# A nanobody against elongation factor P

Target, elongation factor P from the Bacteroidota/Chlorobiota group: MATTSDISKGAFLRYNGELVMVTDYTHITPGKGNAIYTVKSRNVKTGKQSEIRFRSGEKIELVRVETRELQYLYQEGDSLVCMHPETFEQLPVPMVLFGESLKFLKENTIVLVKFDDNDVPVYAEPPTHVELEVTYTEPGLKGDTSTRALKPATVETGATVQVPLFVEAGERIKVNAETGEYVERVK

Starting nanobody: EVQLVESGGGLVKPGGSLRLSCAASGFTVSSNTTFWFRQAPGKEREFVSAIKVDGEIKYADSVKGRFTISRDNAKNSLYLQMNSLRAEDTAVYYCVTIIRDDSQPLLYWGQGTLVTVSS

The site lies on target strands and adjoining loops. Target F88 is surrounded by binder F35, F47, A50, K52 and K58, while binder F37 covers target L73 and M83. The nanobody's CDR3 loop runs past target Q71, N108, T109 and I110. Numbering is sequential along each chain, not by an antibody scheme.

All structures and binding effects here are computed, not measured. Each design modifies the baseline, the best sequence so far.

## Design 1: A50->K/Q104->Y

Grafting A50->K/Q104->Y onto the starting nanobody greatly loosens its predicted grip. Binder A50, in CDR2, sets a methyl group against target F88, while Q104 only grazes the target around H129. Lysine may crowd the ring, but the variant yields no reliable pose, and either replacement could be responsible.

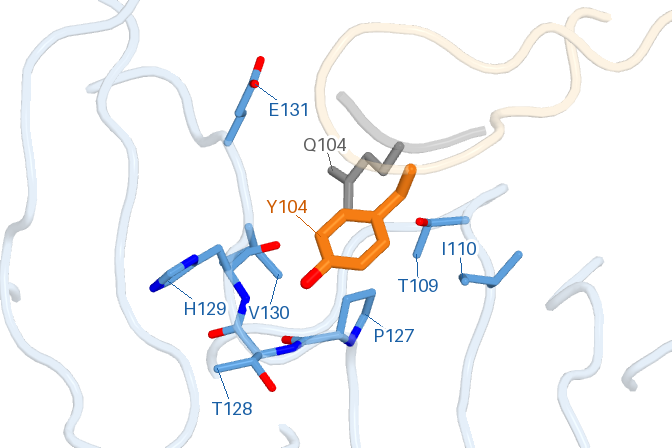
Q104->Y laid onto the earlier pose near target P127, H129 and E131, with the old side chain gray, the new one orange and target residues blue. Throughout, dashed lines are the polar contacts of just the one model drawn; the text follows the consensus of the predictions, so the two can differ.

## Design 2: A50->I/P105->I

With A50->I/P105->I on the binder, predicted binding falls sharply from the baseline. Binder A50 meets target F88, and binder P105 rests on target I110. Isoleucine keeps both positions nonpolar, yet no dependable complex emerges. Added bulk at 50, or the loss of proline's restraint on CDR3, could explain this.

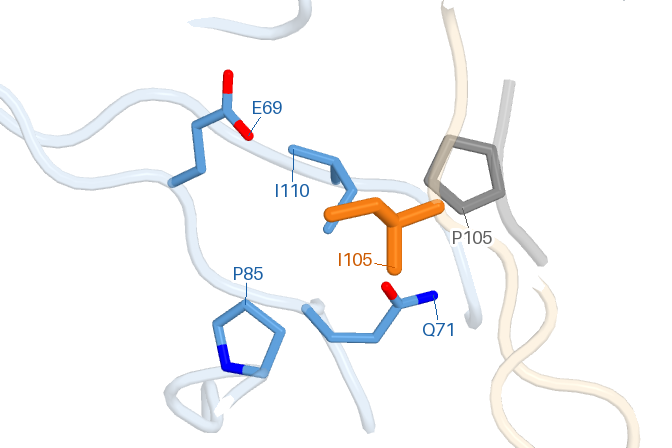
P105->I beside target Q71, P85 and I110.

## Design 3: F35->G/S103->R

For the F35->G/S103->R variant, we expect far weaker binding than the baseline's. Glycine removes the CDR1 ring that lies against target M83 and F88, probably leaving a cavity. Binder S103 only brushes target E131, and with the pose uncertain, nothing shows that arginine gains a salt bridge there.

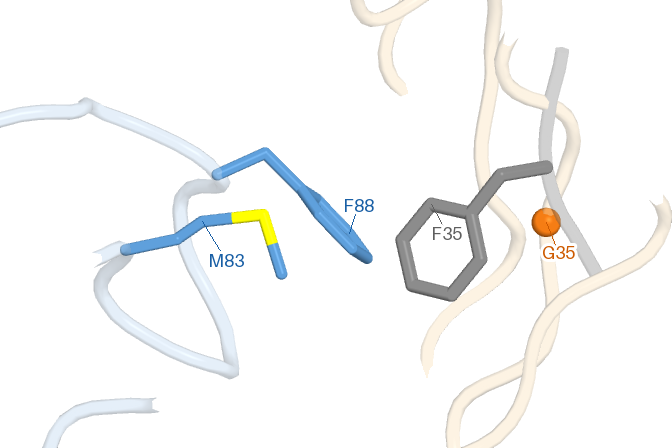
F35->G beside target M83 and F88.

## Design 4: K52->W/L107->Y

Introducing K52->W/L107->Y greatly weakens the modelled hold and leaves the pose unresolved. Binder K52 forms a salt bridge with target E86 and hydrogen-bonds to its backbone. Binder L107 nestles among target Q71, L73 and N108, pairing backbone to backbone with N108. Tryptophan cannot supply the charge, and tyrosine may be too large for leucine's place.

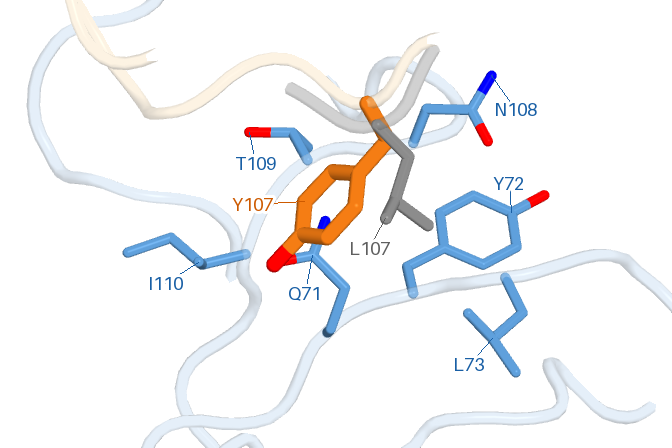
L107->Y laid onto the earlier pose among target Q71, L73 and N108.

## Design 5: F35->Y/L107->Q

F35->Y/L107->Q takes computed binding far below the baseline. Both replacements put polar groups where the binder used hydrocarbon: at 35 against target M83 and F88, and at 107 against target L73. Burying such groups without partners is costly, a plausible cause, although there is no trustworthy pose to check.

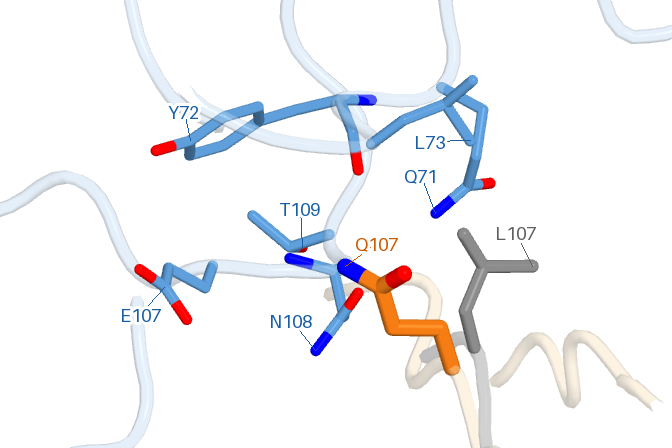
L107->Q laid onto the earlier pose near target Q71, L73 and N108.

## Design 6: I57->T/I98->T

For I57->T/I98->T, we expect binding on par with the baseline. Binder position 57 makes no lasting target contact in either form, and 98 skims target Q71 before and after. Binder P105 loses its contact with target I110, with no evident net cost. These peripheral positions seem to tolerate threonine, but neither replacement is kept.

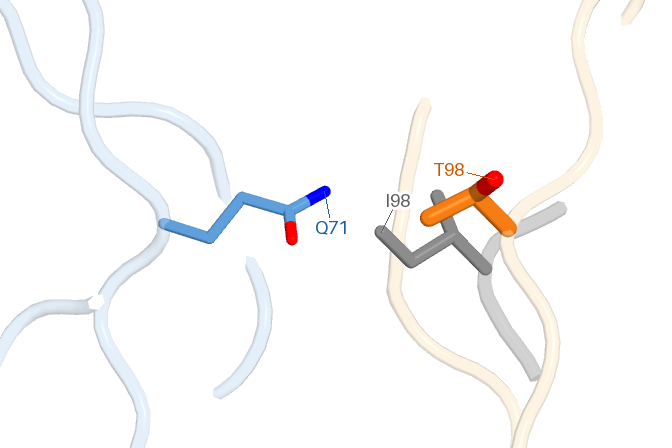
I98->T beside target Q71.

## Design 7: I98->S/L107->H

Grafting I98->S/L107->H onto the baseline severely loosens its predicted grip, and no pose is convincing. Binder I98 and L107 both approach target Q71, the leucine more closely. Since design 6 tolerates a small polar residue at 98, suspicion falls on histidine's flat, polar ring, though its effect is not isolated.

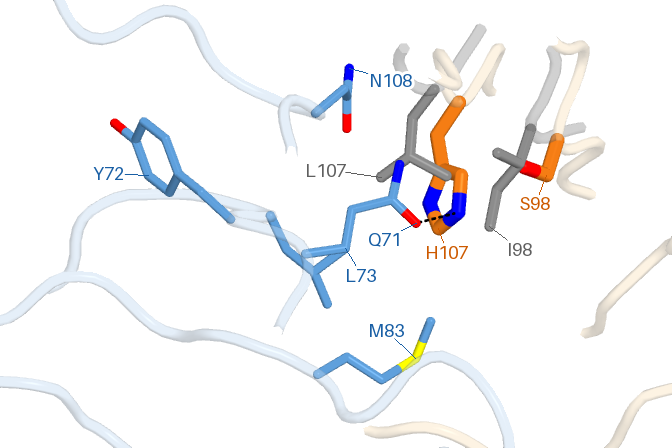
L107->H and I98->S near target Q71, L73, M83 and N108.

## Design 8: K58->V/Q104->N

With K58->V/Q104->N on the binder, predicted binding rises above the baseline. Valine at 58 preserves lysine's contact with target F88. Where binder Q104 only grazed the surface, N104 settles against target P127 and hydrogen-bonds to the backbone of target H129. An amide one methylene shorter appears to fit better, though valine may contribute too. Both replacements enter the baseline.

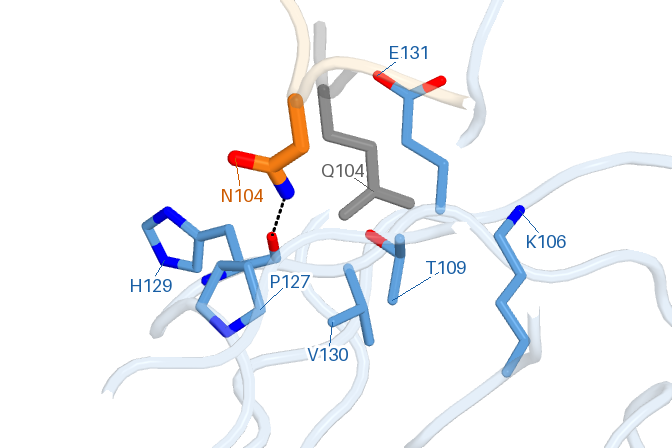
Q104->N near target P127, H129 and E131.

## Design 9: A50->N/N104->W

For A50->N/N104->W, we expect much weaker binding than the new baseline's, with no settled pose. Tryptophan replaces the asparagine bonded to target H129, while binder position 50 becomes larger and polar beside target F88. Charged, nonpolar and polar enlargements at 50 all accompany large losses, suggesting limited room, though each comes with a second replacement.

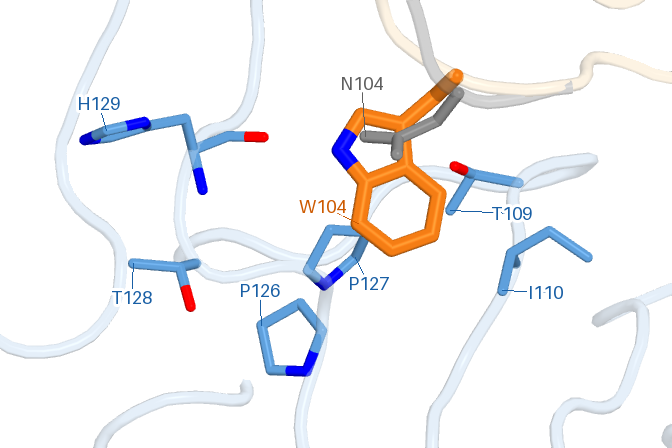
N104->W laid onto the earlier pose near target I110, P127 and H129.

## Design 10: S103->N/L107->K

Adding S103->N/L107->K greatly weakens the computed hold, and the binder cannot be placed reliably. Binder S103 has no persistent contact in this baseline, whereas L107 lies against target Q71 and N108. A charge in that close-fitting position is the likelier problem.

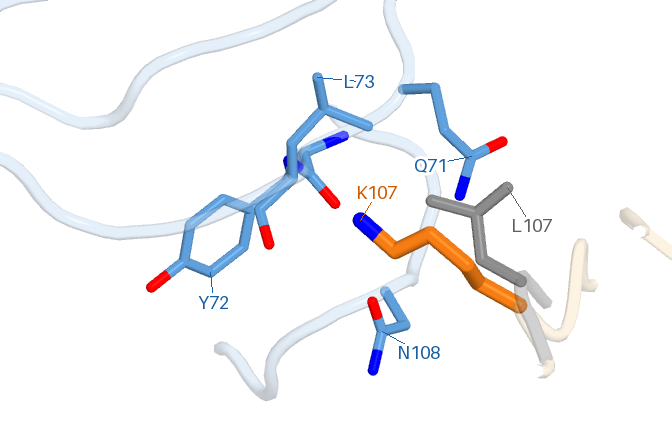
L107->K laid onto the earlier pose near target Q71, L73 and N108.

## Design 11: P105->Y/L107->S

P105->Y/L107->S sends predicted binding far below the baseline. Tyrosine replaces the compact, rigid ring on target I110, and serine removes most of the side chain facing target Q71 and N108. CDR3 may lose both shape and packing, but its new position is uncertain.

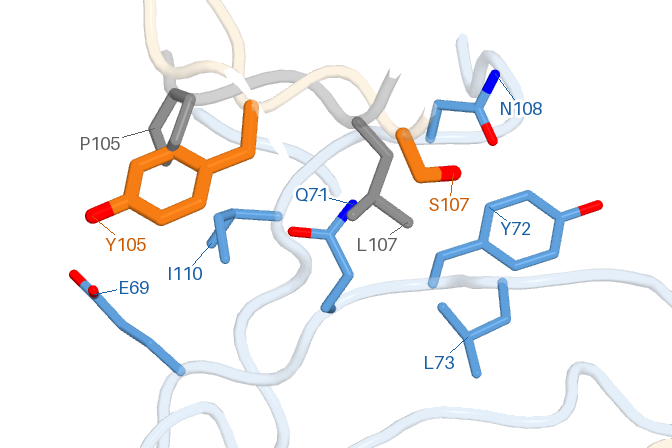
P105->Y and L107->S near target Q71, N108 and I110.

## Design 12: I98->L/L106->Y

For the I98->L/L106->Y variant, we expect stronger binding than the baseline's. Binder L98 skims target Q71 as isoleucine did, and binder Y106 lies on target N108 and T109 as leucine did. A broad ring may cover this polar surface better, but the unchanged partners do not explain the gain. Both replacements carry forward.

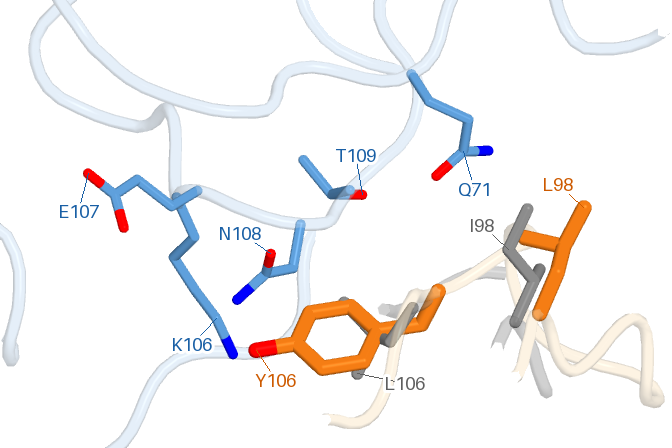
L106->Y and I98->L near target Q71, K106, N108 and T109.

## Design 13: K52->M/N104->Q

Grafting K52->M/N104->Q onto this baseline greatly loosens its predicted grip and leaves no credible pose. Methionine resembles lysine in shape but cannot form the salt bridge to target E86. Glutamine restores the longer side chain that lacked the bond to target H129. The starting nanobody docks with Q104, which points toward the lost charge as a cause.

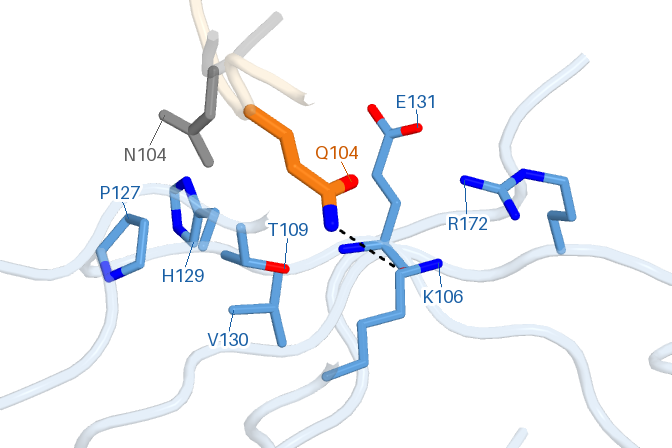
N104->Q near target P127, H129 and E131.

## Design 14: N104->Y/L107->T

With N104->Y/L107->T, modelled binding drops steeply from the baseline. Binder N104 fits against target I110 and P127 while bonding to H129, an arrangement tyrosine is unlikely to copy. Threonine, shorter than leucine, may underfill the space by target Q71 and N108. No firm pose separates these explanations.

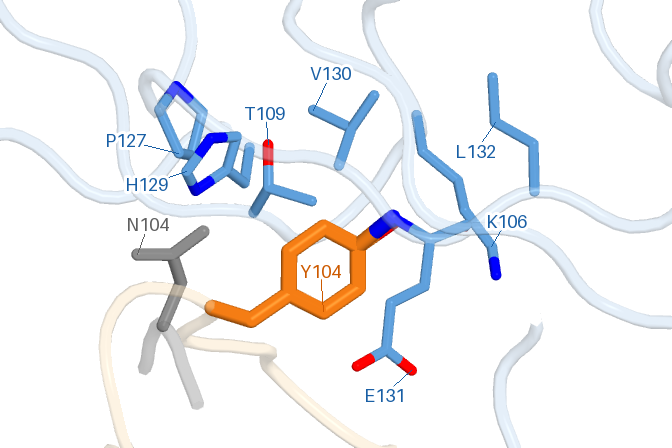
N104->Y near target P127, H129 and V130.

## Design 15: K52->R/N104->Y

For K52->R/N104->Y, we expect far weaker binding than the baseline's. Binder R52 retains the salt bridge and backbone hydrogen bond to target E86, along with the F88 contact. Binder Y104 still reaches target P127 but loses I110 and the hydrogen bond to H129. The contacts implicate position 104, without excluding a cost from arginine.

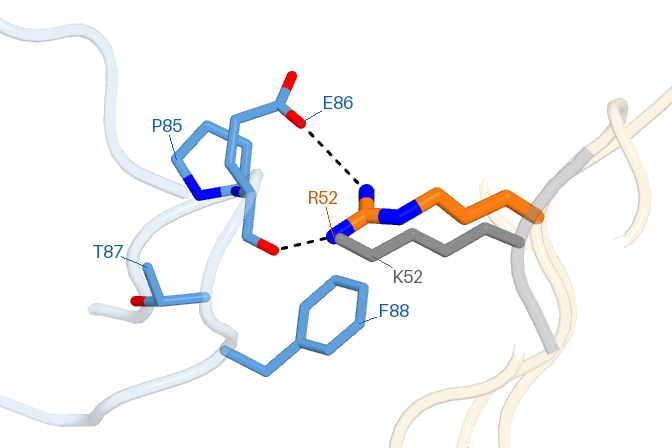
K52->R beside target P85, E86, T87 and F88.

## Design 16: N104->M/L107->S

Introducing N104->M/L107->S greatly weakens the predicted hold, leaving the pose in doubt. Methionine has no amide to offer target H129, and serine covers little of target Q71 and N108. Serine could in principle keep the backbone bond to N108, but leucine's packing may be what aligns it.

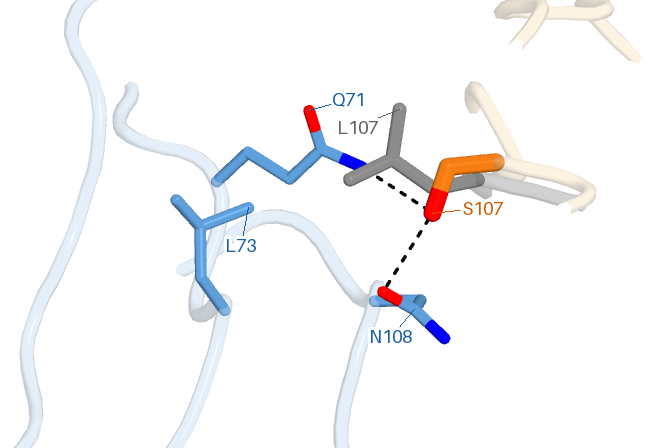
L107->S beside target Q71, L73 and N108.

## Design 17: F35->L/R100->K

F35->L/R100->K lifts computed binding above the baseline. Binder L35 keeps target F88 but gives up M83. Binder K100 forms a salt bridge with target E86, where arginine had no stable partner. Elsewhere, binder E44 loses a hydrogen bond to target Y74 but also its contact with like-charged target E76. Better charge pairing may outweigh the lost contacts, though neither replacement is tested alone. Both are kept.

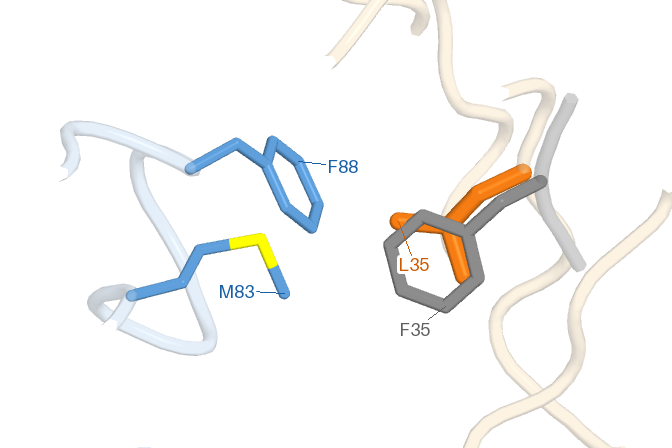
F35->L beside target M83 and F88.

## Design 18: K52->L/P105->L

For K52->L/P105->L, we expect much weaker binding than the baseline's, and no clear pose emerges. Leucine at 52 cannot make lysine's polar bonds to target E86, and at 105 it may relax the loop over target I110. Binder K100 is evidently not enough to offset the pair.

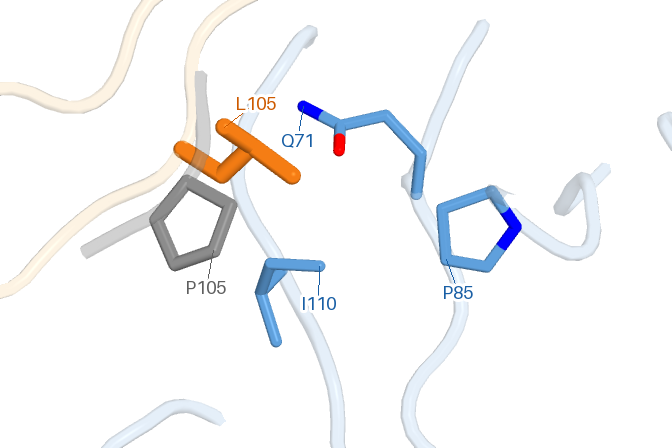
P105->L near target Q71, P85 and I110.

## The resulting nanobody

Design 17 is the best overall. It carries F35->L/K58->V/I98->L/R100->K/Q104->N/L106->Y and is predicted to bind far better than the start, through a confidently modelled interface.

Final sequence: EVQLVESGGGLVKPGGSLRLSCAASGFTVSSNTTLWFRQAPGKEREFVSAIKVDGEIVYADSVKGRFTISRDNAKNSLYLQMNSLRAEDTAVYYCVTLIKDDSNPYLYWGQGTLVTVSS

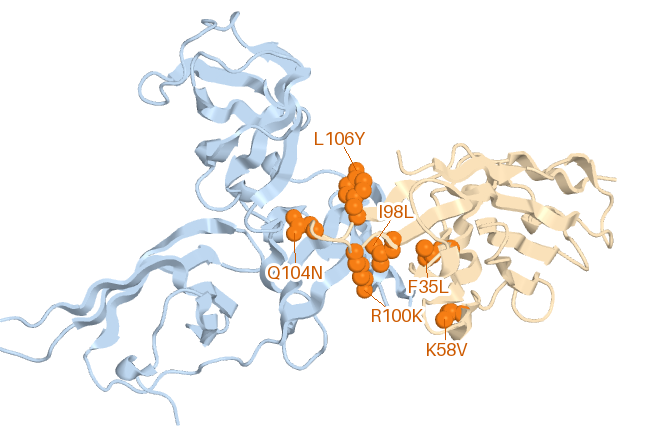
The final complex, with the target pale blue, the binder pale orange and side chains that differ from the start as orange spheres.

## What this target wants

The predictions favor a close, largely nonpolar enclosure for target F88, built from binder T33, L35, F47, A50, V58 and the stem of K52, with binder F37 covering target L73 and M83. Beside it, they favor positive side chains for target E86, supplied by binder K52 and K100.

Along the binder's CDR3, they favor a short amide at 104 for the backbone of target H129, proline at 105 against target I110, and tyrosine at 106 across target K106, N108 and T109. Binder L98 and L107 meet target Q71, while the L107 backbone and binder W109 hydrogen-bond to target N108.

They disfavor enlarging binder A50, removing the charge at 52, placing glycine or tyrosine at 35, lengthening N104, and replacing P105 or L107. Because replacements come in pairs, these preferences are inferences, firmest where a pattern recurs, as it does for L107.